Mutating a nanobody against a bacterial ASCH domain-containing protein

Target, a bacterial ASCH domain-containing protein: MVKIELDINGISFFINTTWKTDAVPVVGDIVIVDKESISQFDRVELRKTPSNQAFRWADEEDNAPVLEHFDFDTEMVVKKRTWKFDAEDEEMVCVLKVTFLHHEE

Starting nanobody (VHH): ELQLVESGGGLVQAGGSLTVSCAASGFPLSRLDVGWSRQAPGKERELVAGISSKGRLVYADTVKGRFTISRDNAKNTLYLQMNSLKPEDTAMYYCAREEADYSGRGRFKLYWGQGTQVTVSG

In silico complex, binder last:
């Protein structure tokens, strides 16, 4: 099974998810990100980052934390897949570069 | 089995400092995503500081610059150094471990100890 991480443009780290799957999403797929499937460690950072500093599509006045753009049915489009092996945990990881469905870049 | 025992809480004056400790047994802390969560009466538990198995540090905005998390792998102990304490820092402080639960809906599960009370009088 492959562990999934998310790479969202404007966020400086890969988001750790609860996803571990044999059926890795492909480019063009829509994936649904449940806020509760995001690690609390990552949520701390997402709560600190203003949306207008992370996302070029955000209004200049949008100071709301990045985390507020996630809910229980956040739709993302897969743009790129990057594979890596985590030698410490001895597992394959696929990093999915994703964009919000309604803010494609 | 992993066991987490917090200690070092107490009563401290506003502006003061305090270090809380979490002794772990049964599994190396260095291989876990661990941190400190706190819960004040009537409020939700919040992660205030964390250190991942890869060494990444996170701090809540409410404590950044005042709190320092550290891990001593030889002693298998997690520390939270708290400086410039404020009355709003009053809470039960829990040593916590986060684990991904890949079953069912796929969630992160938290494991925590009994907690240690920190009270900041102002």
């Amino acid at each position: 099974m492959v562990k999934i991480e998310l790479d969202i443009n404007g966020i400086s780290f890969f988001i750790n998810t609860t996803w571990k799957t044999d059926a890795v999403p492909v480019v063009g797929d829509i994936v649904i990100v449940d806020k509760e499937s995001i690690s609390q460690f990552d949520r701390v950072e997402l709560r600190k980052t203003p949306s207008n500093q992370a996302f070029r599509w955000a209004d200049e006045e949008d100071n709301a934390p990045v985390l507020e753009h996630f809910d229980f049915d956040t739709e993302m489009v897969v743009k790129k897949r990057t594979w890596k092996f985590d030698a410490e945990d001895e597992e394959m990881v696929c990093v999915l570069k994703v964009t919000f469905l309604h803010h494609e870049e | 089995e992993l066991q987490l025992v917090e200690s070092g809480g107490g009563l401290v004056q506003a502006g003061g400092s305090l270090t809380v400790s979490c002794a772990a047994s049964g599994f190396p802390l260095s291989r876990l995503d661990v941190g400190w969560s706190r819960q004040a009466p009537g409020k939700e538990r919040e992660l205030v500081a964390g250190i991942s198995s890869k060494g990444r540090l996170v701090y809540a905005d409410t404590v950044k610059g005042r709190f320092t998390i550290s891990r001593d792998n030889a002693k298998n102990t997690l520390y939270l150094q708290m400086n410039s304490l404020k009355p709003e820092d009053t809470a039960m402080y829990y040593c916590a471990r986060e684990e991904a639960d890949y079953s069912g809906r796929g969630r992160f599960k938290l494991y925590w100890g009994q907690g240690t009370q920190v009270t900041v009088s102002g």

The target site combined helical residues, including Glu36, Gln40, Phe41 and Asp42, with loop residues such as Thr18 and Ser39 and an acidic patch of Asp86, Glu88 and Asp89. The nanobody met it with its three CDR loops and part of its framework. Numbering is sequential along each chain and follows no antibody scheme. All structures and binding effects here were computed, and only experiments could confirm them.

Design 1. The takeaway for Glu98→His was that predicted binding deteriorated sharply from the starting design. In CDR3, Glu98 had hydrogen-bonded to target Ser39 and the backbone of Gln40 while resting against Ser39 and Phe41. The variant could not be placed reliably, but a histidine ring probably could not reproduce the bonds of a flexible carboxylate.

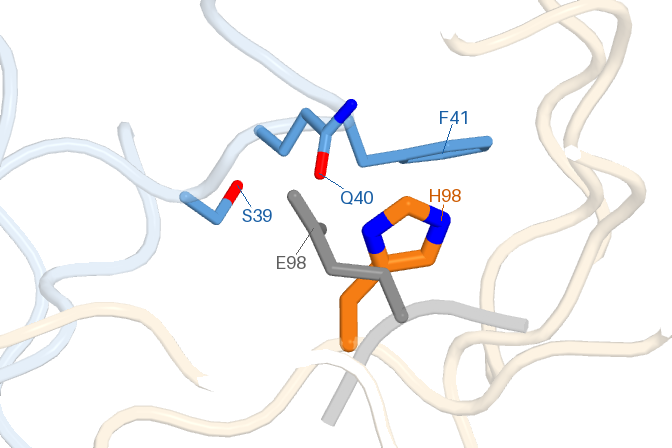
Glu98→His beside target Ser39, Gln40 and Phe41, with the old side chain gray, the new one orange and target residues blue. In every panel, a dashed line is a polar contact in that particular model; only those that persist from model to model count as bonds in the text.

Design 2. With Val58→Arg, binding was expected to decrease relative to the starting design. Val58 in CDR2 had lain against target Phe41 and Glu45. Arginine might seem a natural partner for that glutamate, but no dependable pose emerged, and its long side chain may have been too large here.

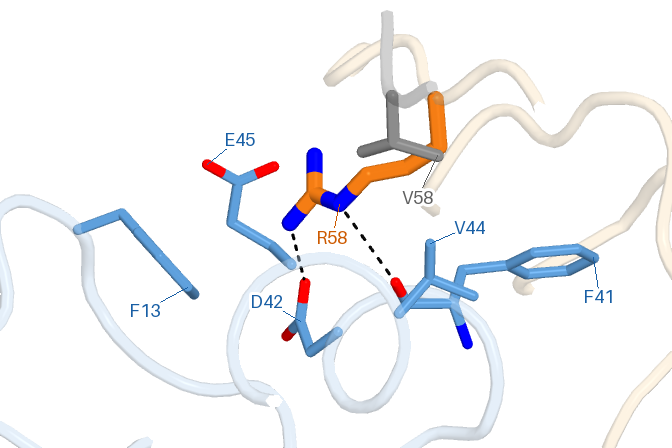
Val58→Arg near target Phe41, Asp42, Val44 and Glu45.

Design 3. With Asp33→Ala + Gly50→Leu in place, the nanobody was predicted to bind worse. Asp33 in CDR1 had leaned on target Phe41, which Gly50 in CDR2 only grazed. Removing a polar group or adding bulk beside the ring could each have hurt, but the pose was uncertain and neither mutation was tested alone.

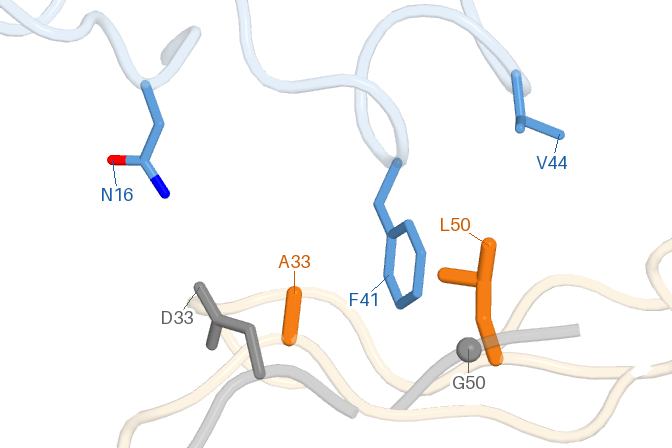
Asp33→Ala + Gly50→Leu with target Asn16, Phe41 and Val44.

Design 4. Gly106→Gln gave a large loss of predicted affinity. Gly106 in CDR3 had hydrogen-bonded through its backbone to target Thr18. Glutamine has the same backbone groups, so a change in loop shape was one possible cause, though there was no trustworthy pose to check.

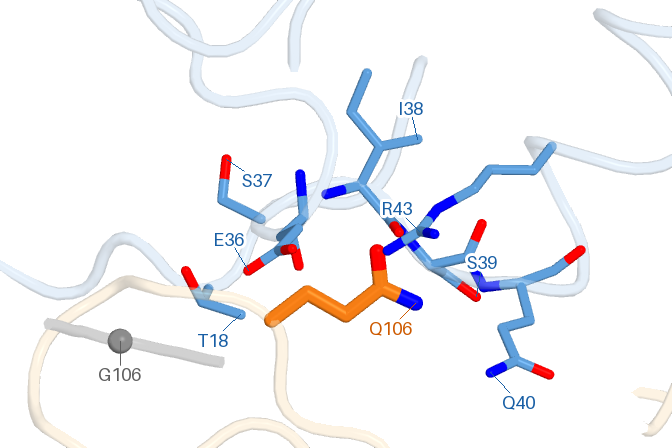
Gly106→Gln laid onto the earlier design's pose, near target Thr18, Glu36 and Ser37.

Design 5. Relative to the best design so far, still the starting one, Gly106→Glu greatly weakened the modelled association. Whether the backbone bond to target Thr18 survived was unresolved. Repulsion from target Glu36 was conceivable, but neutral glutamine had also fared badly, so charge alone was an unlikely explanation.

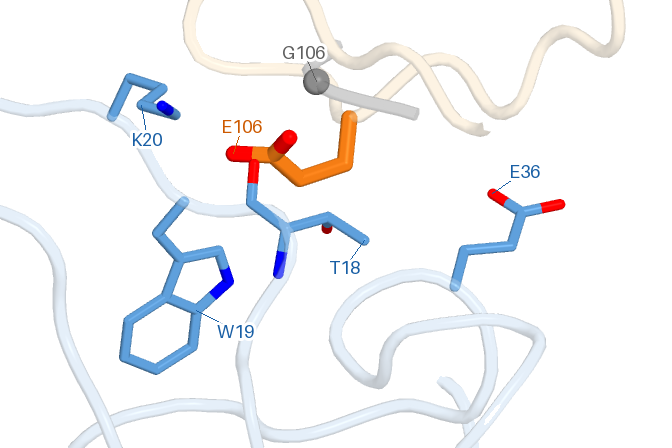
Gly106→Glu with target Thr18, Trp19, Lys20 and Glu36.

Design 6. The Leu110→Ile variant, built from the starting design, was the weaker predicted binder. Leu110 in CDR3 had rested on target Gln40. Isoleucine is equally large and hydrophobic but branches closer to the backbone, so shape may have mattered, although its contacts could not be established.

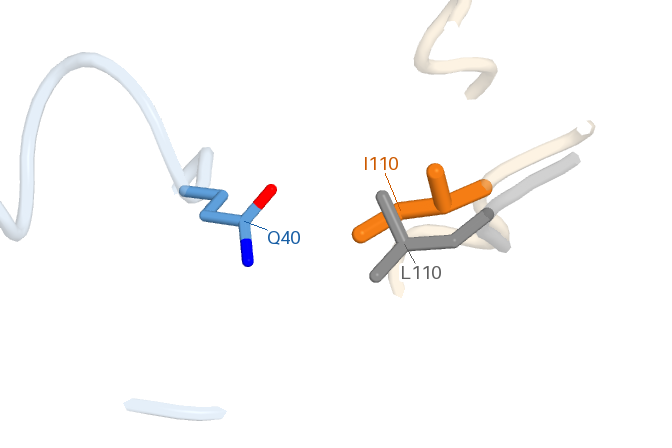
Leu110→Ile beside target Gln40.

Design 7. For Gly106→Pro, the computed result was a steep deterioration in binding. Proline restricts the backbone and lacks the amide hydrogen that glycine may have used to bond with target Thr18. In this sequence the loop apparently did not accommodate it, but no reliable structure showed why.

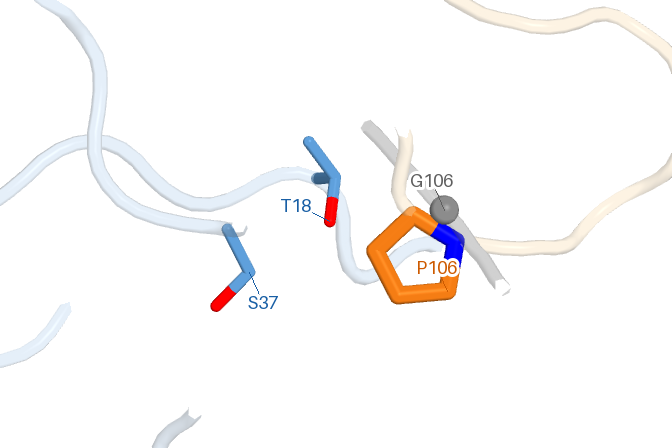
Gly106→Pro laid onto the earlier design's pose, with target Thr18 and Ser37.

Design 8. Once Asp33→Asn + Arg107→Thr was introduced, binding was expected to increase over the starting design. Asn33 kept the contact with target Phe41 and added a hydrogen bond to Ser39. In CDR3, Thr107 gave up arginine's salt bridge to target Glu36 and only brushed Glu36 and Thr18, while neighbouring Phe108 gained a backbone hydrogen bond to target Gln40. A neutral amide may have suited a spot already served by the binder's acidic Glu98, or threonine may have let the loop settle. Their effects were not separated, and both were carried forward in the new best design so far.

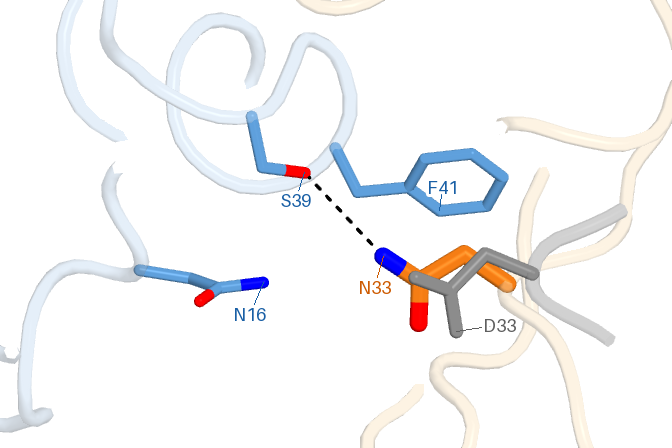
Asp33→Asn with target Asn16, Ser39 and Phe41.

Design 9. With Phe108→His, the nanobody was predicted to bind worse than design 8. Phe108 had nestled between two target stretches, Asn16 to Thr18 and Ser37 to Ser39. Histidine added hydrogen bonds to the backbones of Ser37 and Ser39, but lost the packing against Asn16 and Thr17 and the backbone bond to Gln40. Filling this space with a larger, nonpolar ring seemed to be worth more than the new polar contacts.

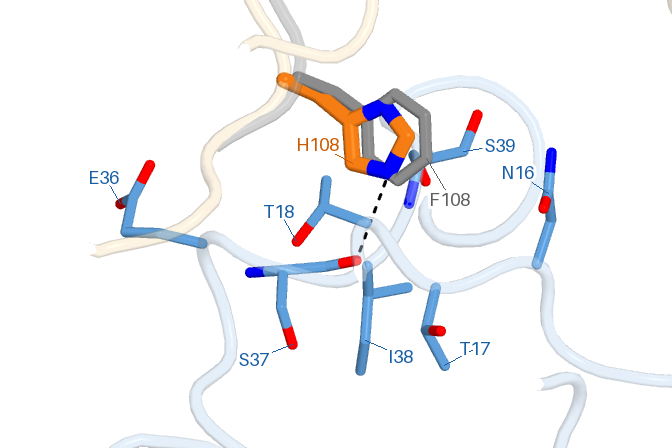
Phe108→His among target Asn16 to Thr18 and Glu36 to Ser39.

Design 10. Val58→Tyr brought a loss of predicted affinity. Tyrosine lay against target Glu45 just as valine had, while framework Asp61 lost contact with target Lys48. Together with the arginine result, this suggested that position 58 suited a compact side chain.

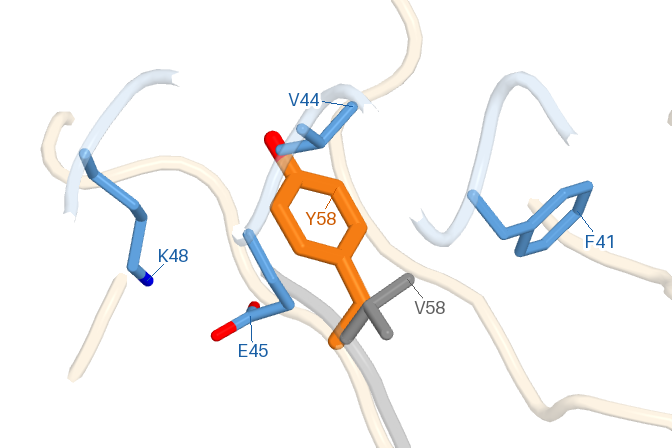
Val58→Tyr near target Phe41, Val44, Glu45 and Lys48.

Design 11. Relative to the best design so far, Arg105→Asp left the modelled association about the same. Arg105 in CDR3 had formed a salt bridge with target Asp34 and touched Phe72. Aspartate made no lasting contact, though binder Thr107 now rested against target Glu36. That may have compensated, or the salt bridge may have been worth little, as is common when water competes for the charges. The mutation was not kept.

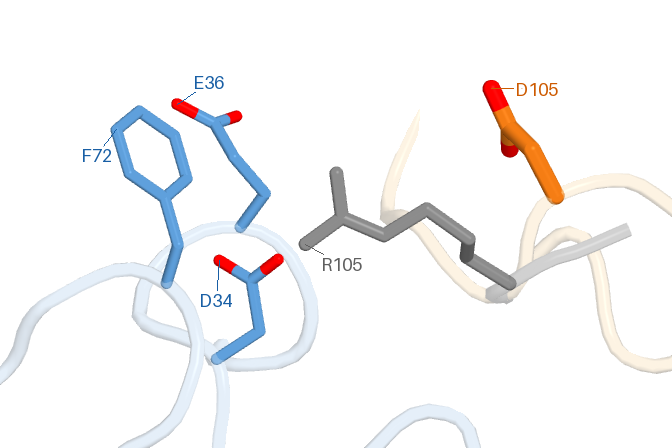
Arg105→Asp with target Asp34, Glu36 and Phe72.

Design 12. The Ala100→Val variant was built from design 8 and was predicted to be neither clearly stronger nor weaker. In CDR3, valine pressed against target Thr18, which alanine had hardly reached, and binder Thr107 gained packing against target Glu36. However, binder Tyr102 lost its contacts with target Thr18 and Lys20. The changes appeared to cancel, and alanine stayed.

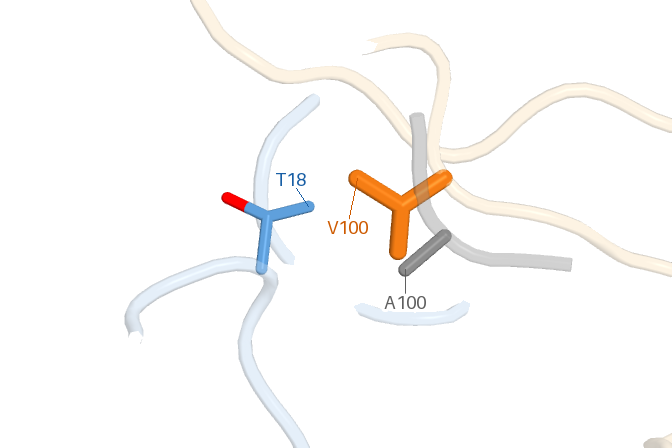
Ala100→Val beside target Thr18.

Design 13. The takeaway for Glu98→Tyr was a severe drop in predicted binding. No convincing pose showed what replaced glutamate's hydrogen bonds to target Ser39 and the Gln40 backbone. As with histidine, a bulky ring was probably a poor substitute for a carboxylate able to accept both bonds.

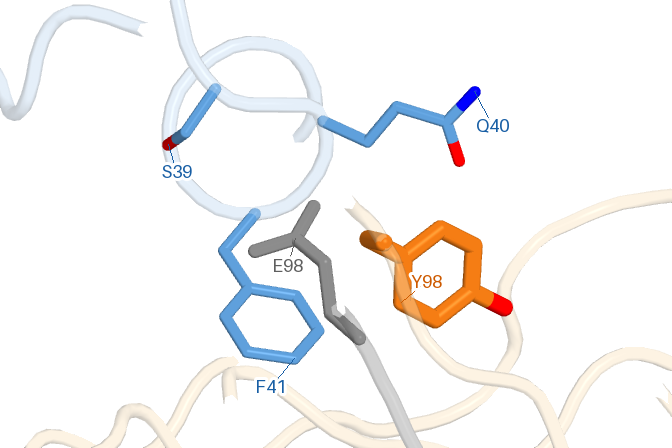
Glu98→Tyr with target Ser39, Gln40 and Phe41.

Design 14. With Gly106→Pro, this time made in design 8, binding was expected to increase. Proline exchanged glycine's backbone hydrogen bond to target Thr18 for packing against that residue. Binder Tyr102 gained a hydrogen bond to the Thr18 backbone and lost contact with target Lys20. The same mutation had fared very badly in design 7, so its value depended on Asn33, Thr107 or both. Perhaps the adjacent threonine allowed a loop shape that proline could then stiffen. This became the best design so far.

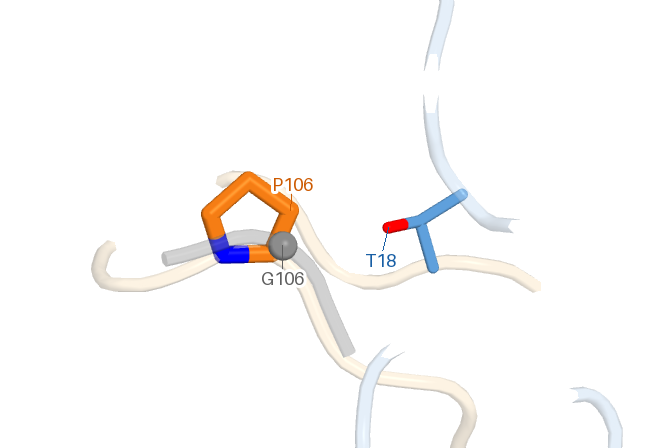
Gly106→Pro beside target Thr18.

Design 15. With Tyr102→Asp in place, the nanobody was predicted to bind far worse than design 14. Tyrosine had both leaned on target Thr18 and bonded to its backbone, whereas the short aspartate held no stable contact. Binder Glu98 also lost its packing against target Ser39, and binder Pro106 its packing against Thr18. Binder Arg105 traded its salt bridge with target Asp34 for contacts with Met1 and Lys20. The tyrosine therefore seemed to help position much of CDR3.

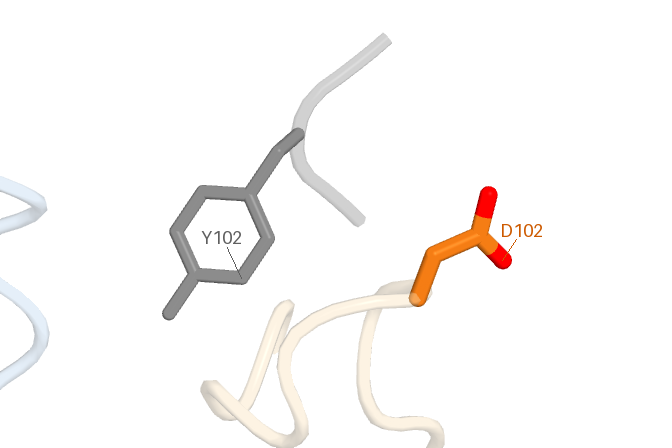
Tyr102→Asp, with the old binder laid onto the new pose and no target residue close enough to be drawn.

Design 16. Ser52→Thr yielded a gain in predicted affinity. Ser52 in CDR2 had made no consistent target contact. Threonine lightly touched target Phe41, and binder Val58 came to rest against the same ring. The added methyl group may have tightened the fit around Phe41 without crowding it. The mutation was carried forward in the new best design so far.

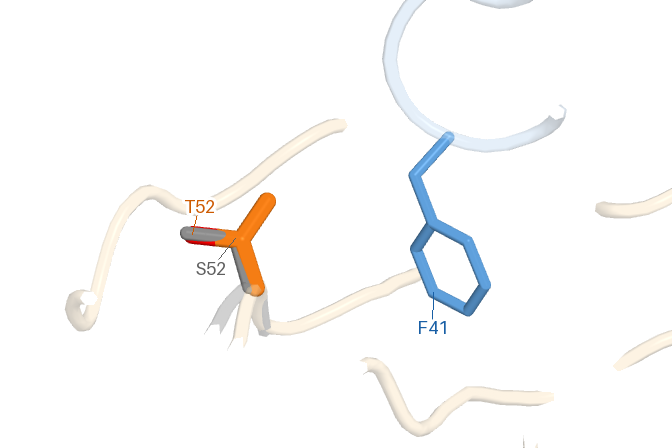
Ser52→Thr beside target Phe41.

Design 17. Relative to design 16, Arg56→Thr greatly weakened the computed association. Arg56 in CDR2 had formed a salt bridge with target Asp42 and lain against Phe13. The variant's pose was uncertain, but a short, neutral threonine would be unlikely to supply either the charge or the reach.

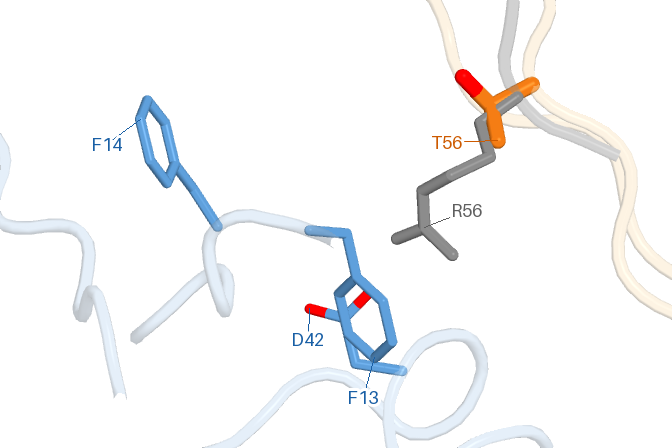
Arg56→Thr laid onto the earlier design's pose, with target Phe13, Phe14 and Asp42.

Design 18. The Gly35→Ile variant, also built from design 16, was by far the weaker predicted binder. Gly35 in CDR1 had only skimmed target Phe41. Although the variant could not be positioned with confidence, a branched side chain plausibly took up room needed by the target's ring or by neighbouring binder residues.

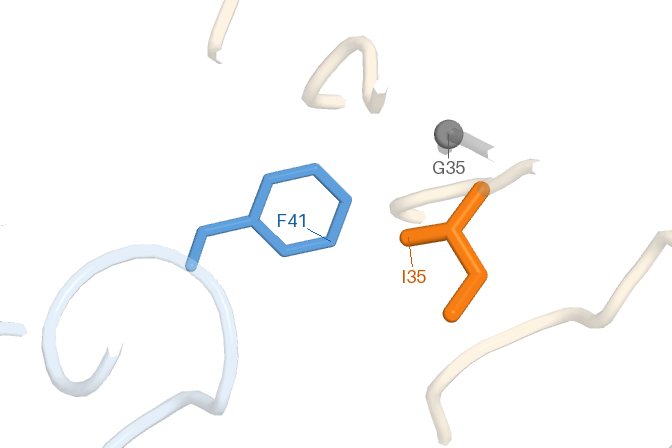
Gly35→Ile beside target Phe41.

Design 19. For Pro106→Glu + Phe108→Tyr, predicted binding deteriorated greatly. Glu106 replaced proline's packing against target Thr18 with a backbone hydrogen bond. Tyr108 kept phenylalanine's contacts and added hydrogen bonds to target Lys3, Asn16 and the Thr17 backbone, while binder Arg105 gained a salt bridge to target Glu36. These contacts did not explain so large a loss. Design 5 cast suspicion on Glu106, but that was a different background, and neither mutation was isolated here.

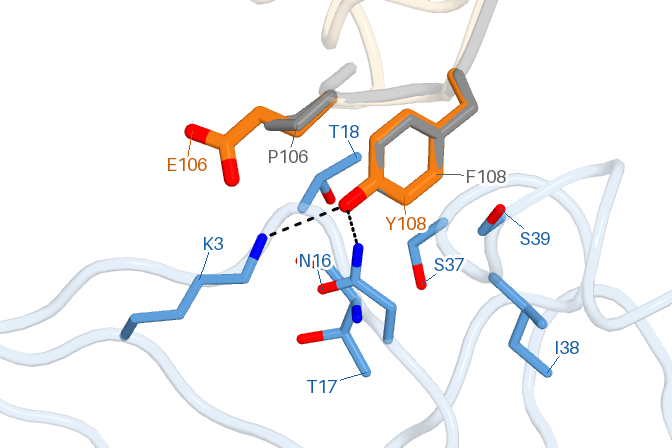
Pro106→Glu + Phe108→Tyr with target Lys3, Asn16 to Thr18 and Ser37 to Ser39.

The best design overall was design 16, carrying Asp33→Asn + Ser52→Thr + Gly106→Pro + Arg107→Thr. It was predicted to bind far better than the starting nanobody, and its interface was modelled with moderate confidence.

Final nanobody: ELQLVESGGGLVQAGGSLTVSCAASGFPLSRLNVGWSRQAPGKERELVAGITSKGRLVYADTVKGRFTISRDNAKNTLYLQMNSLKPEDTAMYYCAREEADYSGRPTFKLYWGQGTQVTVSG

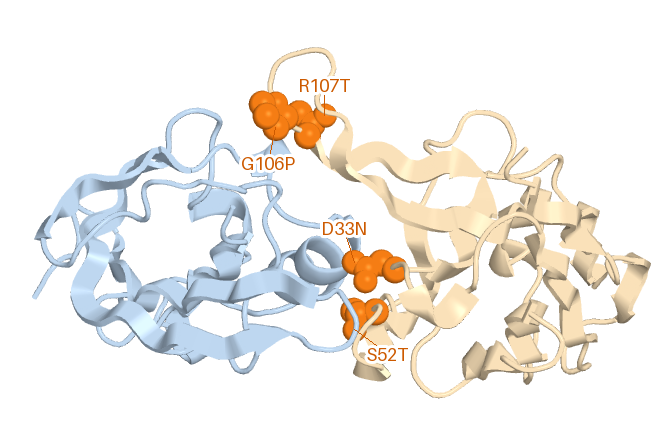
The whole final complex, with the target pale blue, the binder pale orange and the side chains that differ from the start as orange spheres.

Around target Ser39, Gln40 and Phe41, the predictions favored a close fit with well-placed hydrogen bonds. The binder supplied a carboxylate at 98, leucine at 110, compact side chains at 52 and 58, and glycine at 35. Asparagine at 33 was favored as a pair with threonine at 107. Around target Thr18, the preference was for rings: tyrosine at 102, phenylalanine at 108 and, once that pair was present, proline at 106.

Among the charged contacts, the predictions favored keeping a long, positive side chain at binder position 56 for target Asp42 and Phe13, whereas Arg105 was replaceable. Binder Arg31 and Lys54 paired with the target's acidic patch, but their importance went untested. The changes to avoid were substantial bulk near target Phe41, rings at binder position 98, glutamine or glutamate at 106, and smaller polar replacements for Arg56, Tyr102 or Phe108.